The starting design is an antibody Fv that sits against a DUF4440 domain-containing protein from Actinomycetes, mainly through its heavy chain (HC), with the light chain (LC) at one edge. Structures and outcomes alike are computed rather than measured, each change being judged by how a prediction rates the interface.

Target sequence: MTETTTARDFFDTYTRALLDRDATAIADLYAVPALIEFPGQAVAVSDRAQTEAFFAAAVGQYAGVNEARAEIDVIAETGHSRWVDVRWLHDGEPAERFVYQLVLTEGRWEIAVLTPMDT

Starting design: VH: QVQLVQSGAEVKKPGASVKVSCKASGYIGIFREIHWVRQAPGQGLEWMGWITFFMSVTNYAQKVQGRVTMTADTSTSTAYMDLRSLRSDDTAVYYCARNDRRRGLDVWGQGTTVTVSS VL: DIVMTQTPLSLSVTPGQPASISCKSSQSLLYVNGKDRLYWYLQKPGQPPQLLIYEGSNRASGVPDRFSGSGSGTDFTLKISRVEAEDVGIYYCMQNFGVPATFGQGTKVEIK

The predicted pose of the binder on its target:
């Protein structure tokens, strides 16, 4: 992903990686470190191999998902950071909502923060 | 369609441990919490804690802290609740449930009866 | 922890008559988006709990329209307009505003 990549372009790439169950491609879209904000607890992912191993174990959940779509709302941005509210639909049905921070590092946009949201 | 299937009933003596499994089918959410809730005979629902598949992040109810360990195996979509140093008042049906962000605990396992008796 | 208080704890109803259950929380459950983090469950004999009402007033899929939820903030009510034999069980309110989620004590509904 380049510095001119839109939030739409980023999530189109991420959606394709998820549906292909491609843990390597998924891990390439996460920053190191990245932060996941659970209720009452934040968890840091400290290296790329950790991200890839997690998704390699987890992508089997997508086996029954034929289509995924991200409904994107950019809520704040500057040249190196975008805060994005994303509602995911699986096969036309609401599935997840996350707020992401995308950061631009060395010409690449990556997920630096992920917060699961109540809908 | 998401389903949660739990392991079978257990009979234990005081001082022993029990480990209950909860296997998910379908998309349950890789960042979602699986909650554990128990119900003693004739009593209400008591929250025990939650675990996520992502890095096995846990939050335990104060009443069982120190005696409970929750674990998860992402590759098999299975969550586990291990309760140690069992007492007779741990006799209960133990449920797992998925937290849907909007609908709360919307999918429940069938329950696992744990009986602690001498 | 947010304390959830249900009244009554037991309710004996003639078939076809209405029933009403109150749930009060120790603090407001209303998010800034205008939605209450309050849920109602029915646990029929021998079954796990099943979701009836979410966000205080929305019926879950497949729940008959004789069930309705109302209230906001700290005071909530579940009403059954005409109780049927299949409605027997224990009703729980739950909050999902804070961590941890907590339940009311339960209201047992029986047929006279």
């Amino acid at each position: 992903m380049t510095e001119t990549t839109t939030a739409r372009d980023f999530f189109d790439t991420y959606t394709r990686a998820l549906l292909d169950r491609d843990a390597t491609a998924i891990a390439d879209l996460y920053a190191v470190p990245a932060l996941i904000e659970f209720p009452g607890q934040a968890v840091a992912v400290s290296d790329r191999a950790q991200t890839e191993a997690f998704f390699a174990a987890a992508v089997g959940q997508y086996a029954g998902v034929n289509e995924a779509r991200a409904e994107i709302d950019v809520i704040a941005e500057t040249g190196h950071s975008r805060w994005v509210d994303v509602r995911w639909l699986h096969d036309g049905e609401p599935a997840e909502r996350f707020v992401y921070q995308l950061v631009l590092t060395e010409g690449r946009w990556e997920i630096a923060v992920l917060t699961p949201m109540d809908t | 369609q998401v389903q949660l299937v739990q392991s079978g009933a257990e009979v234990k003596k005081p001082g022993a441990s029990v480990k209950v499994s909860c296997k998910a089918s379908g998309y349950i959410g890789i960042f979602r919490e699986i909650h554990w809730v128990r119900q003693a005979p004739g009593q209400g629902l008591e929250w025990m804690g939650w675990i996520t598949f992502f890095m096995s992040v846990t939050n335990y109810a104060q009443k069982v802290q120190g005696r409970v360990t929750m674990t998860a195996d992402t590759s098999t979509s299975t969550a586990y609740m291990d309760l140690r140093s069992l007492r007779s008042d741990d006799t209960a049906v133990y449920y797992c449930a998925r937290n849907d962000r909007r609908r709360g605990l919307d999918v429940w396992g069938q329950g696992t009866t744990v009986t602690v008796s001498s | 922890d947010i304390v959830m208080t249900q009244t009554p704890l037991s309710l004996s109803v003639t078939p076809g008559q209405p029933a009403s259950i109150s749930c009060k929380s120790s603090q407001s459950l209303l998010y800034v988006n205008g939605k209450d983090r309050l849920y109602w469950y029915l646990q029929k004999p021998g079954q796990p709990p099943q979701l009836l009402i979410y966000e205080g007033s929305n019926r879950a899929s497949g729940v008959p329209d004789r069930f309705s939820g109302s209230g906001s903030g700290t005071d909530f009510t579940l009403k059954i307009s005409r109780v049927e034999a299949e409605d027997v069980g224990i009703y729980y309110c739950m909050q999902n505003f804070g961590v941890p989620a907590t339940f009311g004590q339960g209201t047992k509904v029986e047929i006279k």

Numbering is sequential along each chain and follows no antibody scheme; residues without an HC or LC label belong to the target. In CDR-H1, HC Phe31 lies in a hydrophobic patch formed by Ile36, Phe38, Phe98 and Leu114, while the loop's backbone hydrogen-bonds to Gln61, and HC Tyr27 and HC Arg32 engage Glu96. CDR-H2 covers the surface around Phe38. CDR-H3 and CDR-L1 meet the target's C-terminal tail around Asp118.

The first trial, LC Tyr31Arg in CDR-L1, ranks about level with the starting design. The tyrosine rests against Asp118 and hydrogen-bonds to it, whereas the arginine forms a salt bridge, and LC Asn33 and LC Arg37 add contacts with the tail. One polar interaction appears to replace another of similar worth, and the starting design remains the running best.

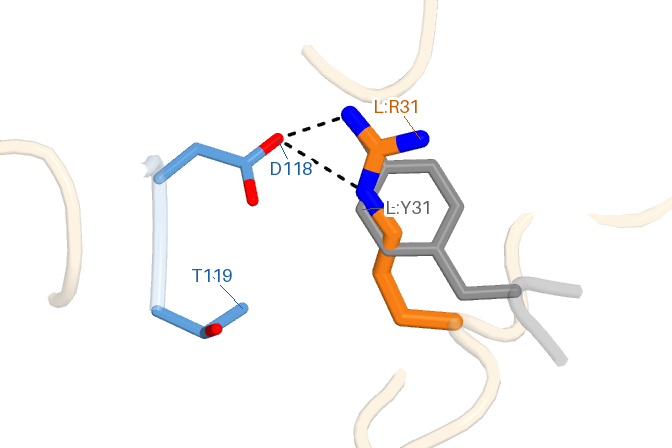
LC Tyr31Arg is shown with the old side chain in gray, the new one in orange, and target residues Asp118 and Thr119 in blue. Dashes in these pictures mark polar contacts in a single prediction; a bond that most other predictions lack is treated as absent in the text.

The second trial combines HC Gly29Lys with HC Trp50Leu and comes out far behind in the prediction. Beforehand, the HC Gly29 backbone hydrogen-bonds to Gln61, and HC Trp50 in CDR-H2 lies against Pro39. The variant cannot be placed reliably on the target. Lysine may disturb a turn that needs glycine's flexibility, or leucine may cover the proline poorly, but the two effects cannot be separated.

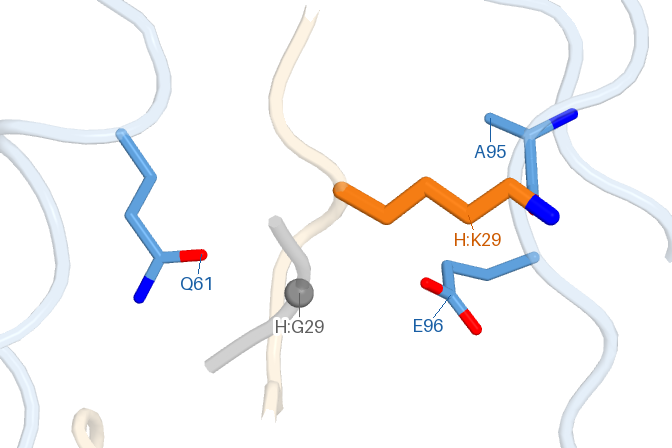
HC Gly29Lys is shown with target residues Gln61, Ala95 and Glu96.

With HC Phe31Tyr and LC Tyr31His, the third trial gives a design expected to be a weaker binder. HC Tyr31 touches the same hydrophobic residues as the phenylalanine, but LC His31 keeps no consistent hold on Asp118. The HC Ile28 backbone bond to Gln61 and some packing on the tail also disappear. The cost could come from a hydroxyl in a nonpolar site, from the loosened tail, or from both, and neither substitution is kept.

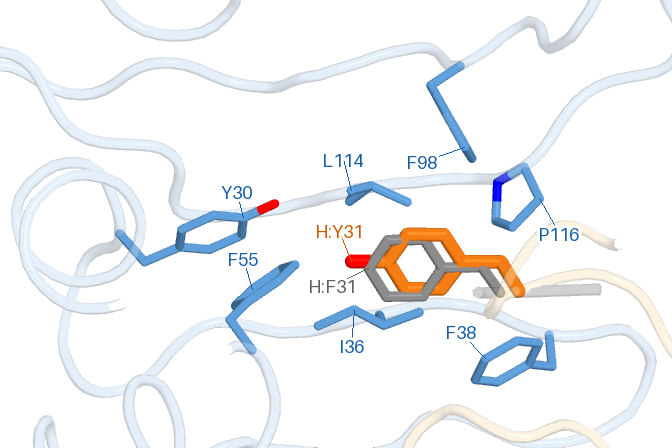
HC Phe31Tyr is shown among target residues including Ile36, Phe38, Phe98 and Leu114.

The fourth trial introduces HC Thr52Ile and HC Met55Phe in CDR-H2, and the pair is predicted to stabilize the complex. HC Ile52 keeps the threonine's contact with Phe38, now through a wholly nonpolar side chain. Where the methionine reaches Val43 and Gln50, HC Phe55 settles against Ile36, Phe38 and the target's Phe54. CDR-H1 trades some contacts, gaining among others a backbone bond from HC Gly26 to Gln61. Better hydrophobic packing around Phe38 is a plausible cause, though neither substitution can be credited alone. Both enter the running best.

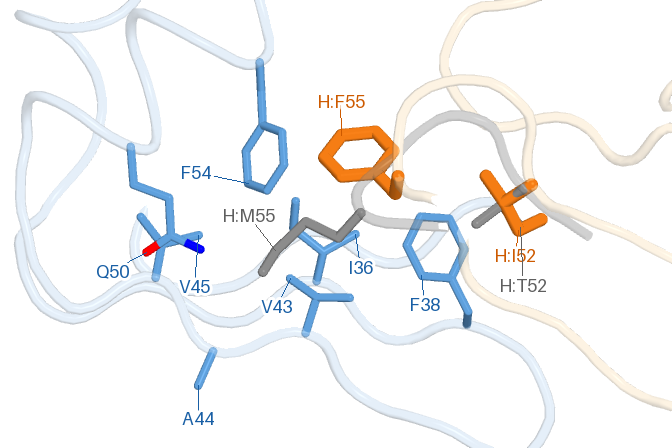
HC Thr52Ile and HC Met55Phe are shown with target residues including Ile36, Phe38, Val43, Gln50 and Phe54.

In the fifth trial, HC Phe54Leu, predicted affinity decreases sharply. This CDR-H2 phenylalanine starts out beside Ile36 and Phe38, but in the running best it lies along a helix, on Ala57, Ala58 and Gln61. Leucine reaches only Ala58. The HC Gly26 bond to Gln61 is lost, and HC Arg32 releases Met117 and Asp118, although it and CDR-H3 gain other contacts. A broad ring probably covers this helical face better than a smaller, branched side chain.

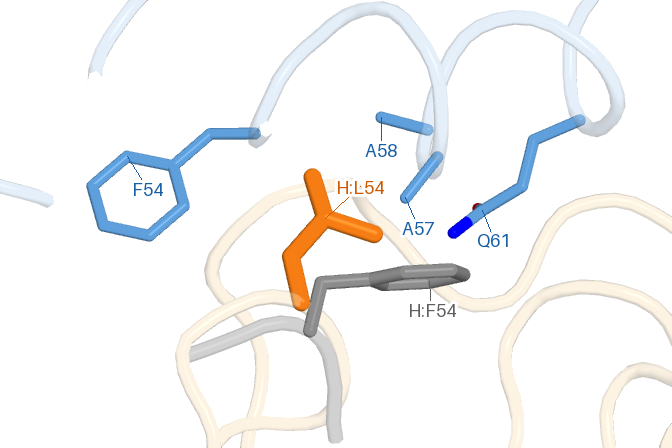
HC Phe54Leu is shown beside target residues Phe54, Ala57, Ala58 and Gln61.

HC Gly29Tyr and HC Phe31Leu, made together in the sixth trial, rank far lower than the running best. They alter both the turn that bonds to Gln61 and the ring in the hydrophobic patch, which by now also touches Pro116. No dependable arrangement of the complex emerges. Crowding at the turn and underfilling of the patch are both possible, and this trial does not distinguish them.

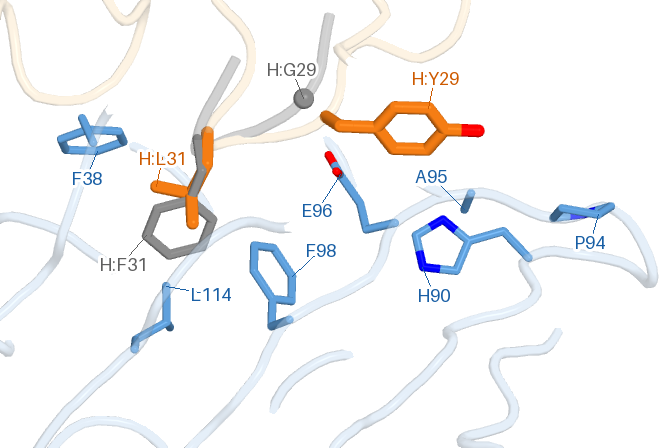
HC Gly29Tyr and HC Phe31Leu are shown with target residues including Phe38, His90, Glu96, Phe98 and Leu114.

The seventh trial makes HC Arg101Tyr in CDR-H3, and the result is expected to be a stronger binder. The arginine lies against Glu96, Arg97 and Asp118, but its positive charge is close to that of Arg87. Tyrosine extends along the strand from Pro94 to Arg97 and reaches Thr119. Relief of charge repulsion, together with a flat ring laid on the strand, probably outweighs the loss of the salt bridge between HC Arg32 and Asp118. The substitution is carried forward.

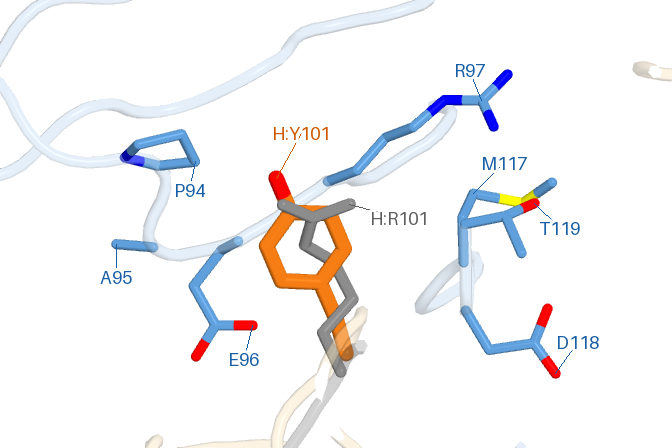
HC Arg101Tyr is shown with target residues Pro94 to Arg97 and Met117 to Thr119.

HC Ile52Leu, the eighth trial, is predicted to destabilize the complex severely. Isoleucine rests on Phe38, while the leucine variant yields no trustworthy structure from which to read contacts. Both threonine and isoleucine are accommodated here and both branch at the beta carbon, which suggests that shape near the backbone matters beyond hydrophobicity alone.

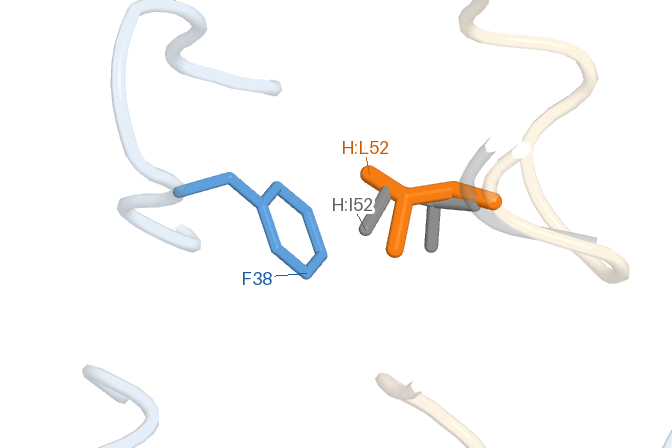
HC Ile52Leu is shown next to target residue Phe38.

The ninth trial, HC Val57Glu in CDR-H2, falls far behind in the prediction. Valine touches Phe38 and Gln41, and with glutamate the position of the antibody becomes uncertain. A likely reason is the cost of stripping water from a carboxylate beside an aromatic ring, where neither of the valine's partners offers a positive charge.

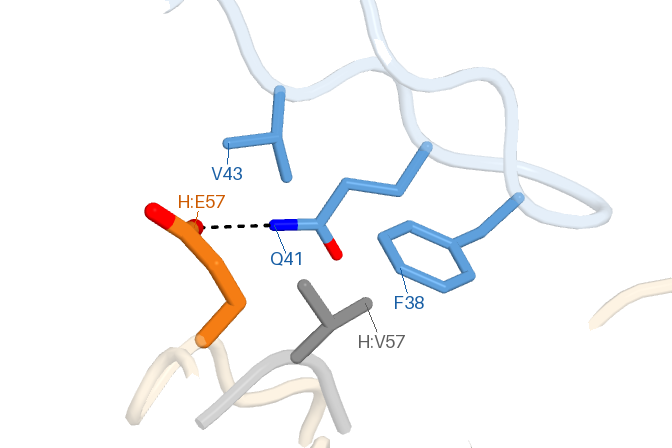
HC Val57Glu is shown with target residues Phe38, Gln41 and Val43.

The tenth trial applies HC Phe31Leu alone, and predicted affinity decreases greatly. Leucine still touches Ile36, Phe38, Phe98, Leu114 and Pro116, so its own contacts do not explain the drop. Elsewhere, HC Ile30 leaves Gln61 and LC Tyr31 loses its hydrogen bond to Asp118 and its contact with Thr119, while HC Thr74 gains Ala57. The smaller side chain may reach the same neighbours without filling the space between them.

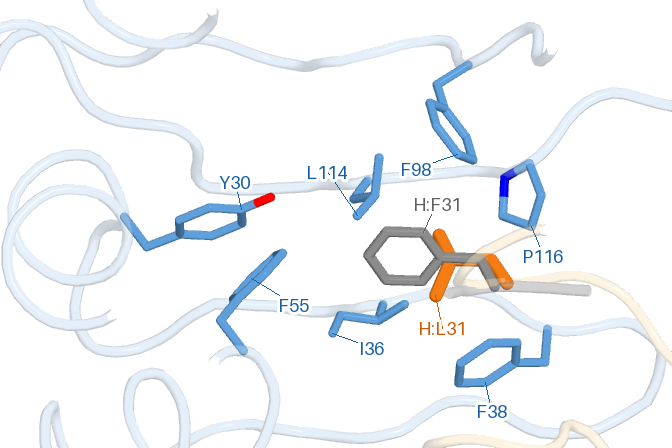
HC Phe31Leu is shown among target residues including Ile36, Phe38, Phe98, Leu114 and Pro116.

Pairing HC Arg32His with LC Arg37Lys in the eleventh trial gives what is expected to be a much weaker binder. In the running best, HC Arg32 forms a salt bridge with Glu96 and bonds to the Met117 backbone, while LC Arg37 engages both the side chain and backbone of Asp118. The variant's contacts cannot be assigned with confidence. Histidine is shorter and mostly neutral, and lysine lacks arginine's spread of hydrogen-bond donors, so either could be responsible.

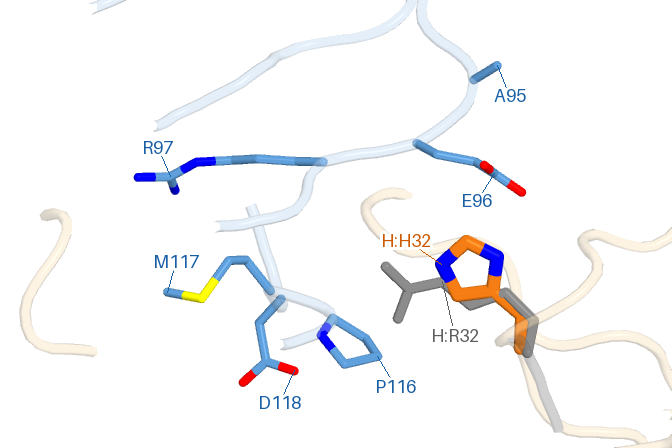
HC Arg32His is shown with target residues including Glu96, Arg97, Met117 and Asp118.

The twelfth trial, HC Phe55Tyr, ranks far lower. Phenylalanine sits among Ile36, Phe38 and the target's Phe54, but the tyrosine variant finds no convincing placement. Since methionine and phenylalanine are both accommodated, the added hydroxyl may be too polar or too bulky for this site.

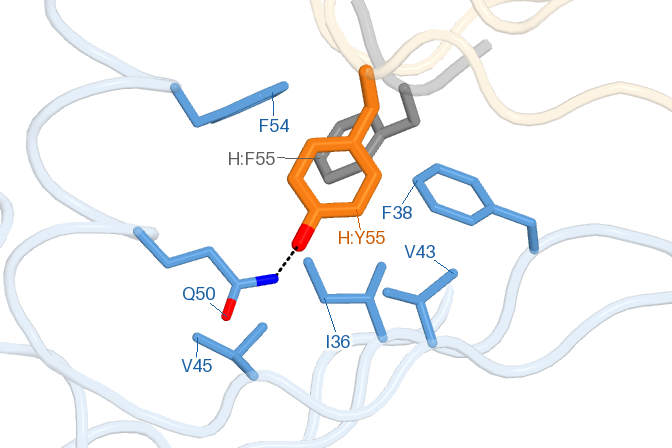
HC Phe55Tyr is shown with target residues including Ile36, Phe38, Val45 and Phe54.

The thirteenth trial makes LC Tyr31Arg again, and it comes out ahead in the prediction. The tyrosine's hydrogen bond to Asp118 and packing on Asp118 and Thr119 give way to a salt bridge with Asp118. HC Arg102 gains Thr119, while LC Arg37 loses its bond to the Asp118 backbone. The same substitution is neutral in the starting design, so its value appears to depend on context. With HC Arg101 gone, another positive charge near the acidic tail may be more useful. LC Arg31 joins the running best.

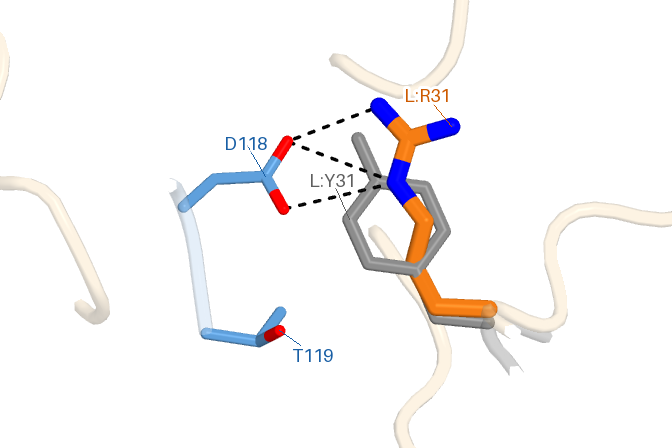
LC Tyr31Arg is shown beside target residues Asp118 and Thr119.

HC Phe54Leu returns in the fourteenth trial and is predicted to destabilize the complex. Leucine touches the target's Phe54 and Ala58 but gives up Ala57 and Gln61. HC Thr74 picks up Ala57, yet the HC Gly26 bond to Gln61 is again lost. The penalty is smaller than in the fifth trial, but its recurrence supports a preference for the ring on this helix.

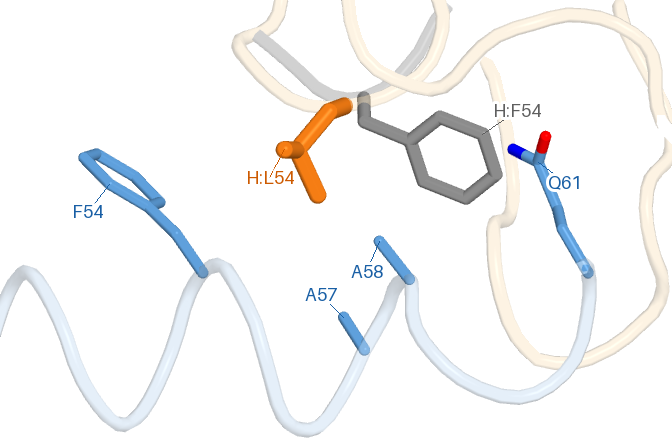
HC Phe54Leu is shown with target residues Phe54, Ala57, Ala58 and Gln61.

The best design overall is that of the thirteenth trial, carrying HC Thr52Ile, HC Met55Phe, HC Arg101Tyr and LC Tyr31Arg. It ranks far higher than the starting design, and its interface is predicted with confidence.

Final design: VH: QVQLVQSGAEVKKPGASVKVSCKASGYIGIFREIHWVRQAPGQGLEWMGWIIFFFSVTNYAQKVQGRVTMTADTSTSTAYMDLRSLRSDDTAVYYCARNDYRRGLDVWGQGTTVTVSS VL: DIVMTQTPLSLSVTPGQPASISCKSSQSLLRVNGKDRLYWYLQKPGQPPQLLIYEGSNRASGVPDRFSGSGSGTDFTLKISRVEAEDVGIYYCMQNFGVPATFGQGTKVEIK

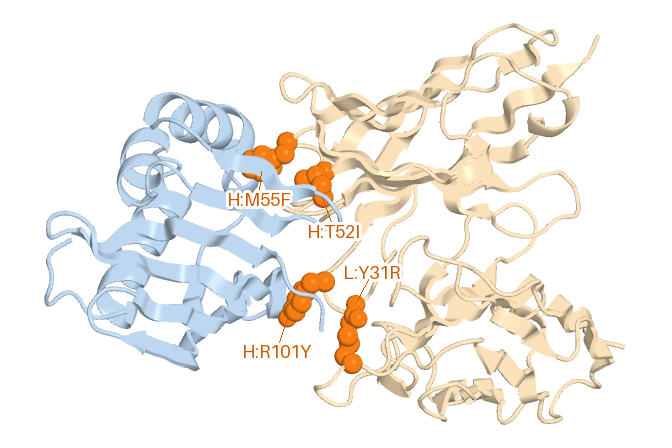
The whole final complex is shown with the target in pale blue, the binder in pale orange, and side chains that differ from the start as orange spheres.

Against this target, the predictions favor a closely fitted nonpolar core around Ile36 and Phe38, with phenylalanine at HC 31 and HC 55, beta-branched isoleucine at HC 52, and a small hydrophobic residue such as valine at HC 57. Beside this core, they favor phenylalanine at HC 54 on the helix and a CDR-H1 backbone that bonds to Gln61. Along the strand from Pro94 to Arg97, a neutral aromatic at HC 101 is preferred to a positive charge near Arg87. Arginines are better placed at HC 32, facing Glu96, and at LC 31 and LC 37, facing Asp118.

The predictions disfavor leucine at HC 31, HC 52 or HC 54, a hydroxyl on the ring at HC 55, and a negative charge at HC 57. They also suggest keeping HC Gly29, HC Trp50, HC Arg32 and LC Arg37, though less firmly, because each is altered only alongside another substitution.